User: The target is a four helix bundle protein from Leptolyngbyaceae.

Target sequence: MGQNFATAYAMNYQPEGYKDLIAYQLAFNESMRLYWVLPMLPDEEDSLLAAKLVEGSRLVCSYLAEAWENRRSRELFVAKLNTAEAKVAAMQTWIAFAVECGYLPVEDGQMHCDLYGDVLVEIGRLVQTAAVVVNLAG

Starting minibinder: MLSPEERARFERMRRGARRFVRRAFGGDREALREALEAAREIPEEEARERYATAEPGSREFFIAMLRELLPYLE

Structure prediction before any mutation:
């Protein structure tokens, strides 16, 4: 039925906590890249953009951690994952603004957006496996 | 010849690149010199992928980022 898949999933992918989620690891690494890149942005009124990037990058990580801690409820798990996805889209938007303002090279901005695209792929995989994860927890 | 707008964008990038260097190297002139020397050896088409895959904050990450910023630091 789906027994072998669920068993193999549980045996082959056993995160001990939210830090084992691939989506979390990718998001955390991107937040650290952005941390080092932030000095490229000026301190003037456009520094609100830098603040958005810092806060948003860290919120992606925290929403994924919260999703994991709510994994026993499919609704709460998926809802928090969707919140993380929305923040990733906001991050990609703020990166595009940084490029348009001339604070980042076009190619570098595209690379950061692509890295967040990888985070979105992994969040999508978590959403697709939500029924399996909830069943294991329950 | 750069237009006034293009010049303004270049100067913004140049100031940003200098801020990056100050934060990343903290005034360690020898470390910066060594990193710049290594950065100049990286083919332009490889630098972006290297800093995308390098451990953030590692030597390799900083060298790859410096390679991307060379036009603004010279």
């Amino acid at each position: 039925m789906g027994q072998n898949f669920a068993t193999a999933y549980a045996m082959n992918y056993q995160p001990e906590g939210y830090k084992d989620l691939i989506a979390y690891q990718l998001a955390f690494n991107e937040s650290m890249r952005l941390y080092w890149v932030l000095p490229m942005l000026p301190d003037e009124e456009d520094s609100l953009l830098a603040a958005k990037l810092v806060e948003g990058s860290r919120l992606v990580c925290s929403y994924l951690a919260e999703a994991w801690e709510n994994r026993r409820s499919r609704e709460l798990f998926v809802a928090k994952l969707n919140t993380a996805e929305a923040k990733v889209a906001a991050m990609q938007t703020w990166i595009a603004f940084a490029v348009e303002c001339g604070y980042l090279p076009v190619e570098d901005g595209q690379m950061h957006c692509d890295l967040y695209g990888d985070v979105l792929v992994e969040i999508g995989r978590l959403v697709q496996t939500a029924a399996v994860v909830v069943n294991l927890a329950g | 010849m750069l237009s006034p707008e293009e010049r303004a964008r270049f100067e913004r990038m140049r100031r940003g690149a200098r801020r990056f260097v100050r934060r990343a190297f903290g005034g360690d002139r020898e470390a910066l010199r060594e990193a710049l020397e290594a950065a100049r050896e990286i083919p332009e088409e490889e630098a972006r992928e290297r800093y995308a895959t390098a451990e953030p904050g590692s030597r390799e990450f900083f060298i790859a980022m410096l390679r991307e910023l060379l036009p603004y630091l010279e």

All structures and effects discussed here come from computation, not from experiment. What is the predicted effect of the binder substitutions R19E/F20H?

Reply: Greatly reduced binding is predicted. In the parent, R19 hydrogen-bonds to the target backbone at P39, M40 and L41, and F20 rests on target W36. The variant has no reliable pose, but glutamate cannot donate those bonds, and histidine is a more polar partner for tryptophan. The starting design remains the parent.

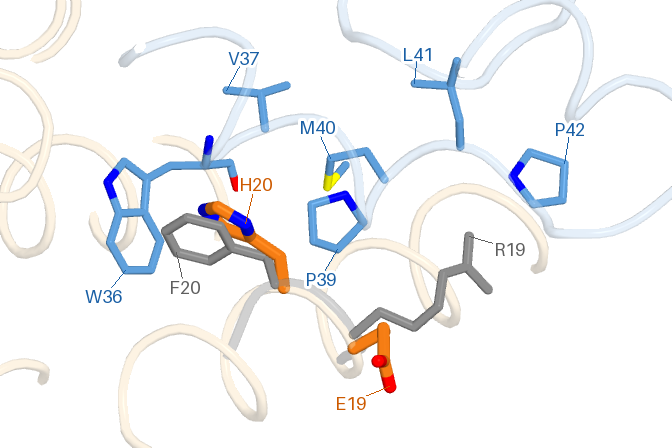
R19E/F20H is laid onto the parent's pose near target W36, P39, M40 and L41, with old side chains gray, new ones orange and target residues blue. In every panel, a dashed line is a polar contact in that particular model; the description keeps to bonds found in a majority of the models.

User: Is R23Q/F61V expected to retain less affinity than the parent?

Reply: Yes, it is expected to retain far less. Binder R23 hydrogen-bonds to target Y35 and lies against Y35, W36 and P39, while binder F61 touches target R33 and W36. Both replacements are shorter and may leave W36 poorly covered, though the model cannot place this design with confidence.

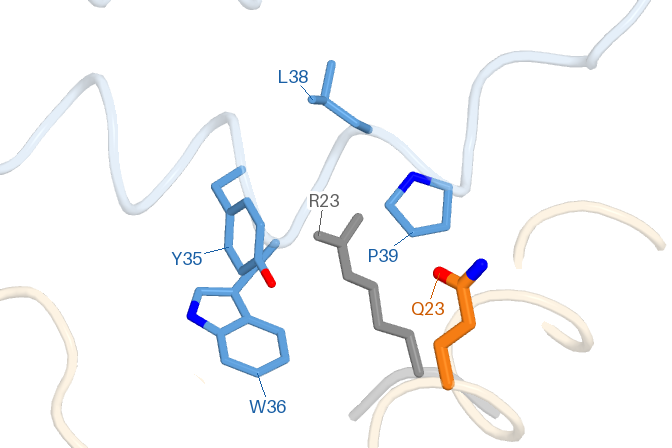
R23Q is overlaid on the parent's pose beside target Y35, W36 and P39.

User: Does M13F/R23M bind more tightly in the model?

Reply: No, it is modelled to bind about as tightly, so the parent stays. Binder F13 keeps the contacts with target M40 and Y103 through P105, and adds G102. Binder M23 gives up hydrogen bonding to target Y35 but preserves the packing. Elsewhere, the binder gains contact with target W36 and P39, while its R12 and R19 lose some backbone bonding. These changes may offset one another.

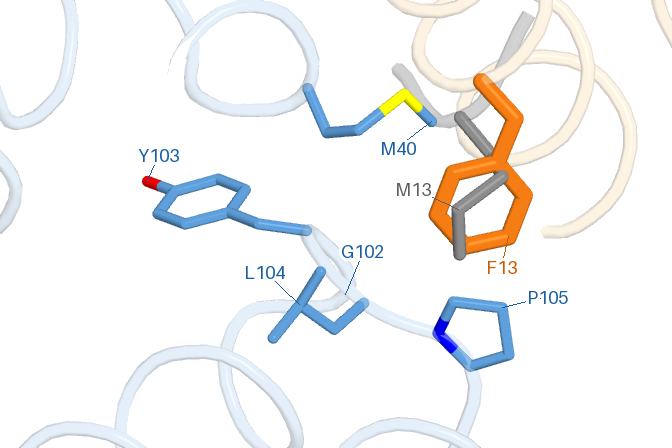
M13F is shown with target M40 and G102 through P105.

User: Is R12M/R23W predicted to hold onto the target as well as the parent?

Reply: No, its predicted hold is much weaker, and no dependable pose emerges. Methionine cannot reproduce the hydrogen bond from binder R12 to the backbone of target C101, and a rigid tryptophan may fit poorly where binder R23 lay. Either could be responsible.

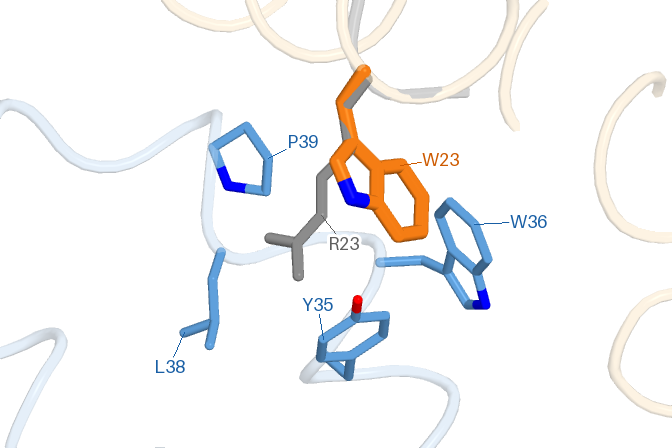
R23W is placed on the parent's pose near target Y35, W36 and P39.

User: Summarise the predicted consequence of R23M/R48M.

Reply: Computed binding falls sharply, with no trustworthy pose. The parent's R48 touches target E107 and M111 and hydrogen-bonds to the E107 backbone, which a methionine side chain cannot do. R23M is tolerated alongside M13F, which casts suspicion on R48M, although F13 may be compensating in that design.

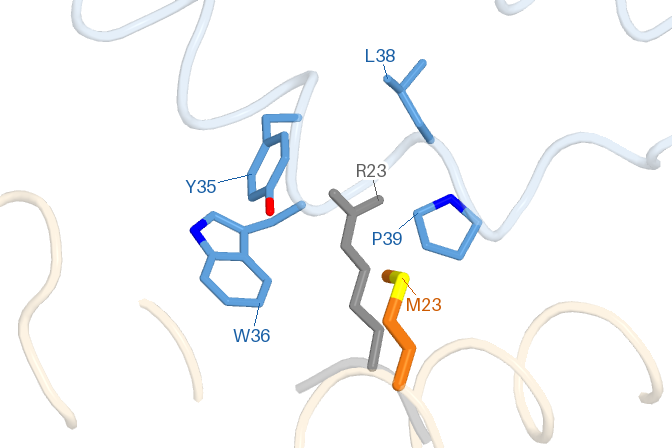
R23M is superimposed on the parent's pose by target Y35, W36 and P39.

User: Does R23V/Y51D retain less predicted affinity?

Reply: Yes, far less is predicted, and its placement is uncertain. Valine probably lacks the reach of binder R23. Binder Y51 sits against target M111 and H112, and aspartate would replace its ring with a negative charge near the target's acidic D108.

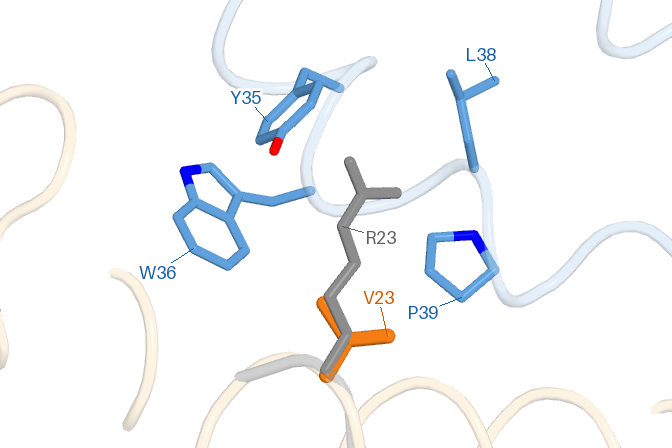
R23V is laid onto the parent's pose next to target Y35, W36 and P39.

User: Is R19Y/R23K expected to bind more tightly?

Reply: No, much looser binding is expected, without a settled pose. Lysine keeps the charge at binder position 23, but neither replacement has arginine's flat guanidinium group, which can donate hydrogen bonds to several backbone carbonyls at once. That ability may matter here.

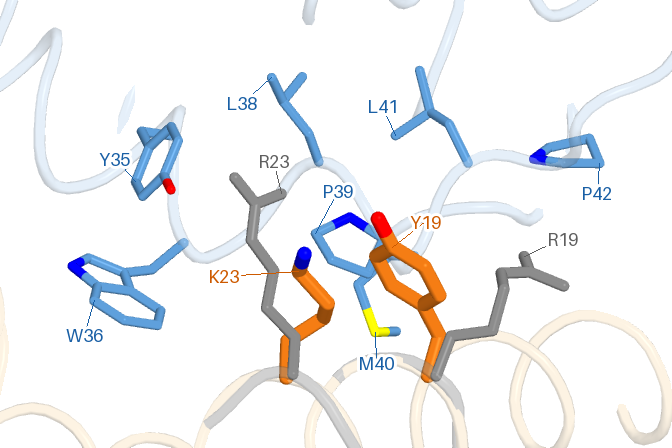
R19Y/R23K is overlaid on the parent's pose near target Y35, W36 and P39 through P42.

User: Does R48K/L69D hold on as well in the model?

Reply: No, its modelled hold is far poorer. Binder L69 leans on target M40, where aspartate would put a charge against a nonpolar side chain. R48K is chemically milder, but with no reliable pose and both changes made together, the cause stays open.

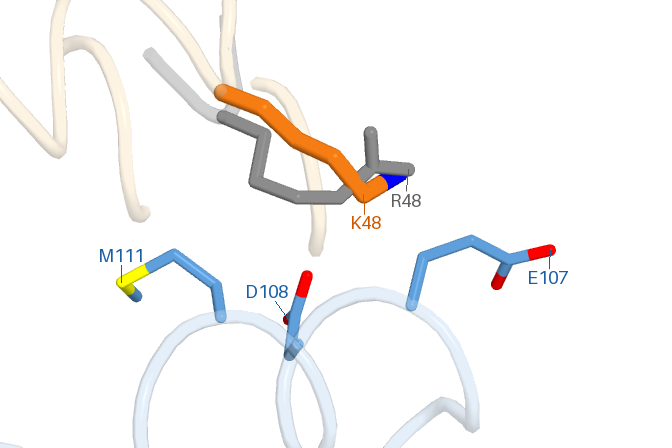
R48K is set on the parent's pose beside target E107, D108 and M111.

User: What binding consequence is predicted for R9Y/R48T?

Reply: Enhanced binding is predicted, and this design becomes the parent. Binder position 9 trades hydrogen bonds to the backbone of target V99 and E100 for packing against G102, whose lack of a side chain may let the ring approach closely. Binder T48 keeps target M111 but releases E107. Binder R19 loses its bond to target L41 and gains contact with P42, while binder Y51 and E68 now touch target V37 and D108, respectively. Neither substitution can be credited alone.

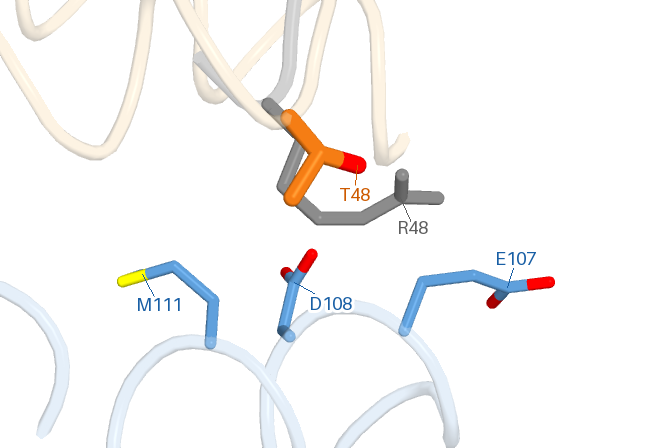
R48T is shown with target E107, D108 and M111.

User: Is R19K/R23D computed to retain less affinity than this parent?

Reply: Yes, its computed affinity is far lower, and no convincing pose forms. The parent's R19 bonds to the target backbone at P39 and M40, and its R23 does so at Y35. Lysine may imitate this poorly, while aspartate is short and cannot donate to a carbonyl.

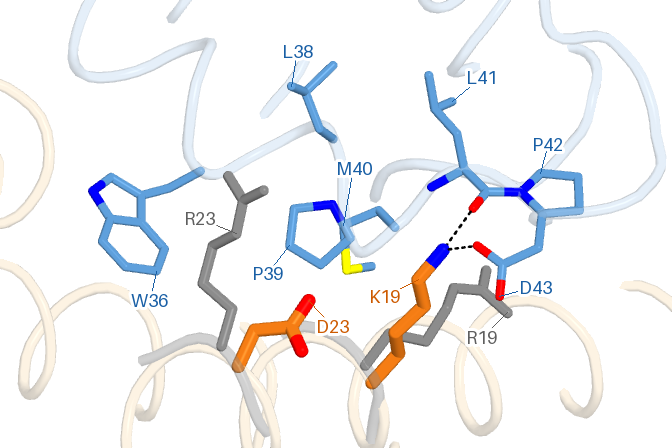
R19K/R23D is shown near target W36, P39, M40 and L41.

User: Is R23E/F62I predicted to bind more tightly?

Reply: No, it is predicted to bind much less tightly. Binder E23 touches only target P39, losing the Y35 backbone bond and the packing on Y35 and W36. Binder I62 still meets target W36, as F62 does in the parent. The contacts point toward R23E, although losing the ring at position 62 may contribute.

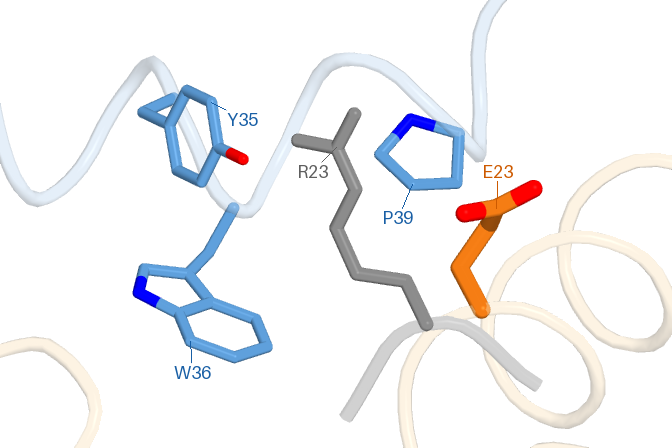
R23E is shown beside target Y35, W36 and P39.

User: Is R19A/F20E expected to hold on as well as the parent?

Reply: No, a far weaker hold is expected, with the pose unresolved. Alanine removes the side chain that bonds to target P39 and M40, and glutamate puts a charge where a ring meets target W36. Both plausibly hurt.

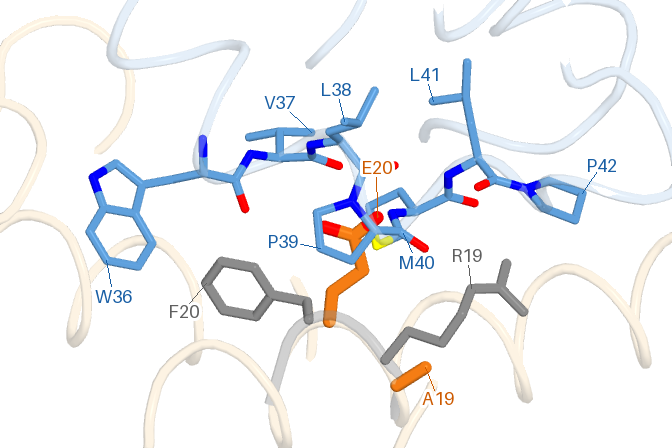
R19A/F20E is laid onto the parent's pose near target W36, P39 and M40.

User: Summarise the modelled effect of Y9T/Y51L.

Reply: Modelled binding is greatly reduced. In the parent, Y9 covers target G102, while Y51 contacts target V37, D108 and H112 and hydrogen-bonds to H112. Smaller, nonaromatic side chains may fill these sites poorly, but there is no reliable pose to confirm it.

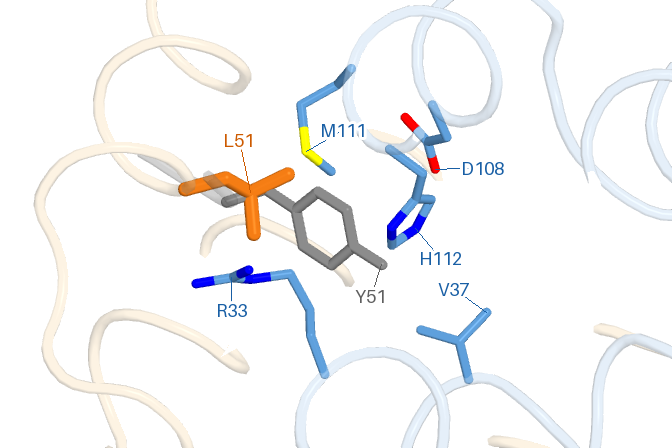
Y51L is overlaid on the parent's pose among target V37, D108, M111 and H112.

User: Is E68M/L69Y predicted to retain less affinity?

Reply: No, it is predicted to have more, and it becomes the parent. Binder E68 sits close to the like-charged target D108, and M68 keeps that contact without the charge. Binder Y69 preserves leucine's contact with target M40, reaches P105 and hydrogen-bonds to D108. Binder R12 also gains a bond to the backbone of target G102, amid some repacking elsewhere. Relieving repulsion and giving D108 a donor could both help.

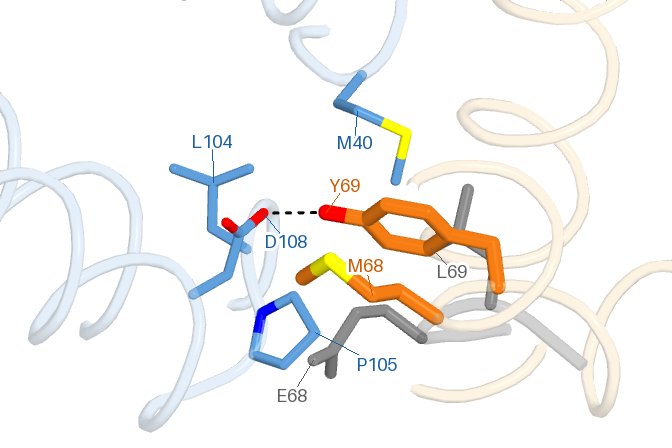
E68M/L69Y is shown with target M40, P105 and D108.

User: Does F20Y/A24Y bind more tightly in the prediction?

Reply: No, predicted binding is far looser. Binder Y20, like F20, only grazes the target. Binder Y24 keeps alanine's contact with target W36, bonds to its backbone and reaches P39, but binder R23 loses its hold on target W36 and the Y35 backbone. The added bulk may displace R23, so new contacts need not mean a better interface.

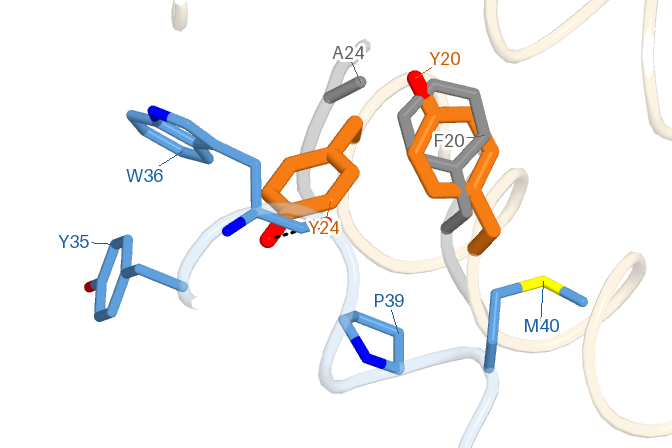
F20Y/A24Y is shown near target Y35, W36, P39 and M40.

User: Is T48R/Y51H modelled to hold on as well as the parent?

Reply: Yes, and its modelled hold is even better, so both substitutions are kept. Binder T48 touches only target M111, whereas the restored R48 adds E107 and a salt bridge with D108. Binder H51 stays on target M111 but gives up tyrosine's contact and hydrogen bond with H112. Binder F20 and A52 gain packing on target W36 and L115, respectively, while binder R23 loses its bond to the Y35 backbone. The salt bridge is absent from the starting design, so the value of R48 may depend on its neighbours.

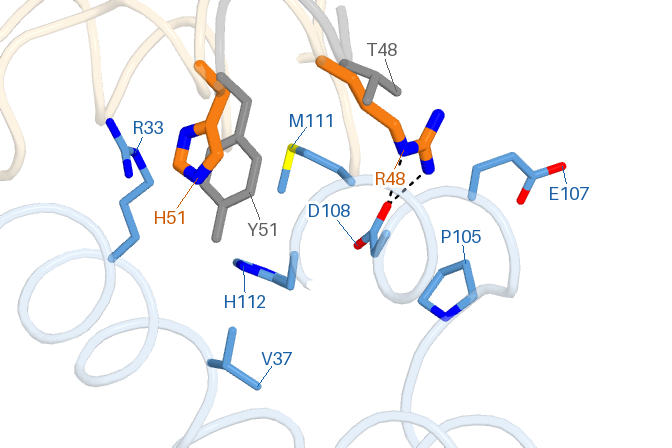
T48R/Y51H is shown with target E107, D108, M111 and H112.

User: Which design ranks best overall, and what does this target want from a binder?

Reply: The best carries R9Y/Y51H/E68M/L69Y relative to the start. It is predicted to bind far better, with a confidently modelled interface.

Final sequence: MLSPEERAYFERMRRGARRFVRRAFGGDREALREALEAAREIPEEEARERHATAEPGSREFFIAMLRMYLPYLE

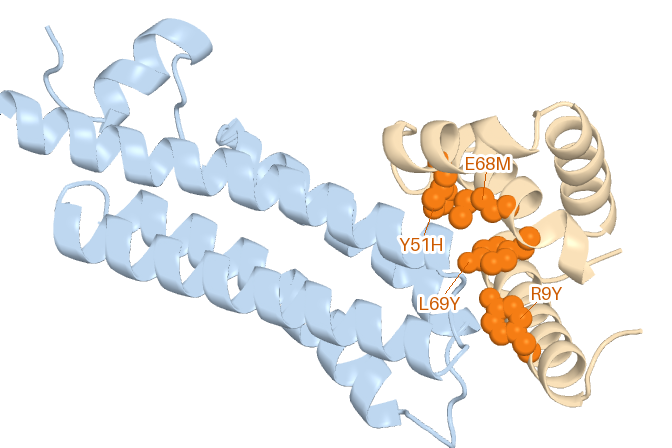
The whole final complex shows the target in pale blue and the binder in pale orange, with R9Y/Y51H/E68M/L69Y as orange spheres.

The predictions favor nonpolar cover around target W36, supplied by binder F20, A24, F61, F62 and M65, with A52 and P56 against neighbouring target R33. They favor arginine at binder position 19 to bond with the target backbone at P39 and M40. Binder position 23 appears to need a long, flexible side chain across target Y35, W36 and P39 more than it needs a hydrogen bond.

Along the target loop from G102 to P105, the favored design uses Y9 and M13 for packing and R12 as a donor. Around target D108, it offers a neutral M68, a hydrogen-bonding Y69 and a positive R48, with H51 resting on target M111.

The predictions disfavor designs with acidic residues at binder positions 19, 20, 23, 51 or 69, without R19, or with extra bulk around 20, 23 and 24. Because every substitution comes paired with another, these preferences for individual positions remain inferences.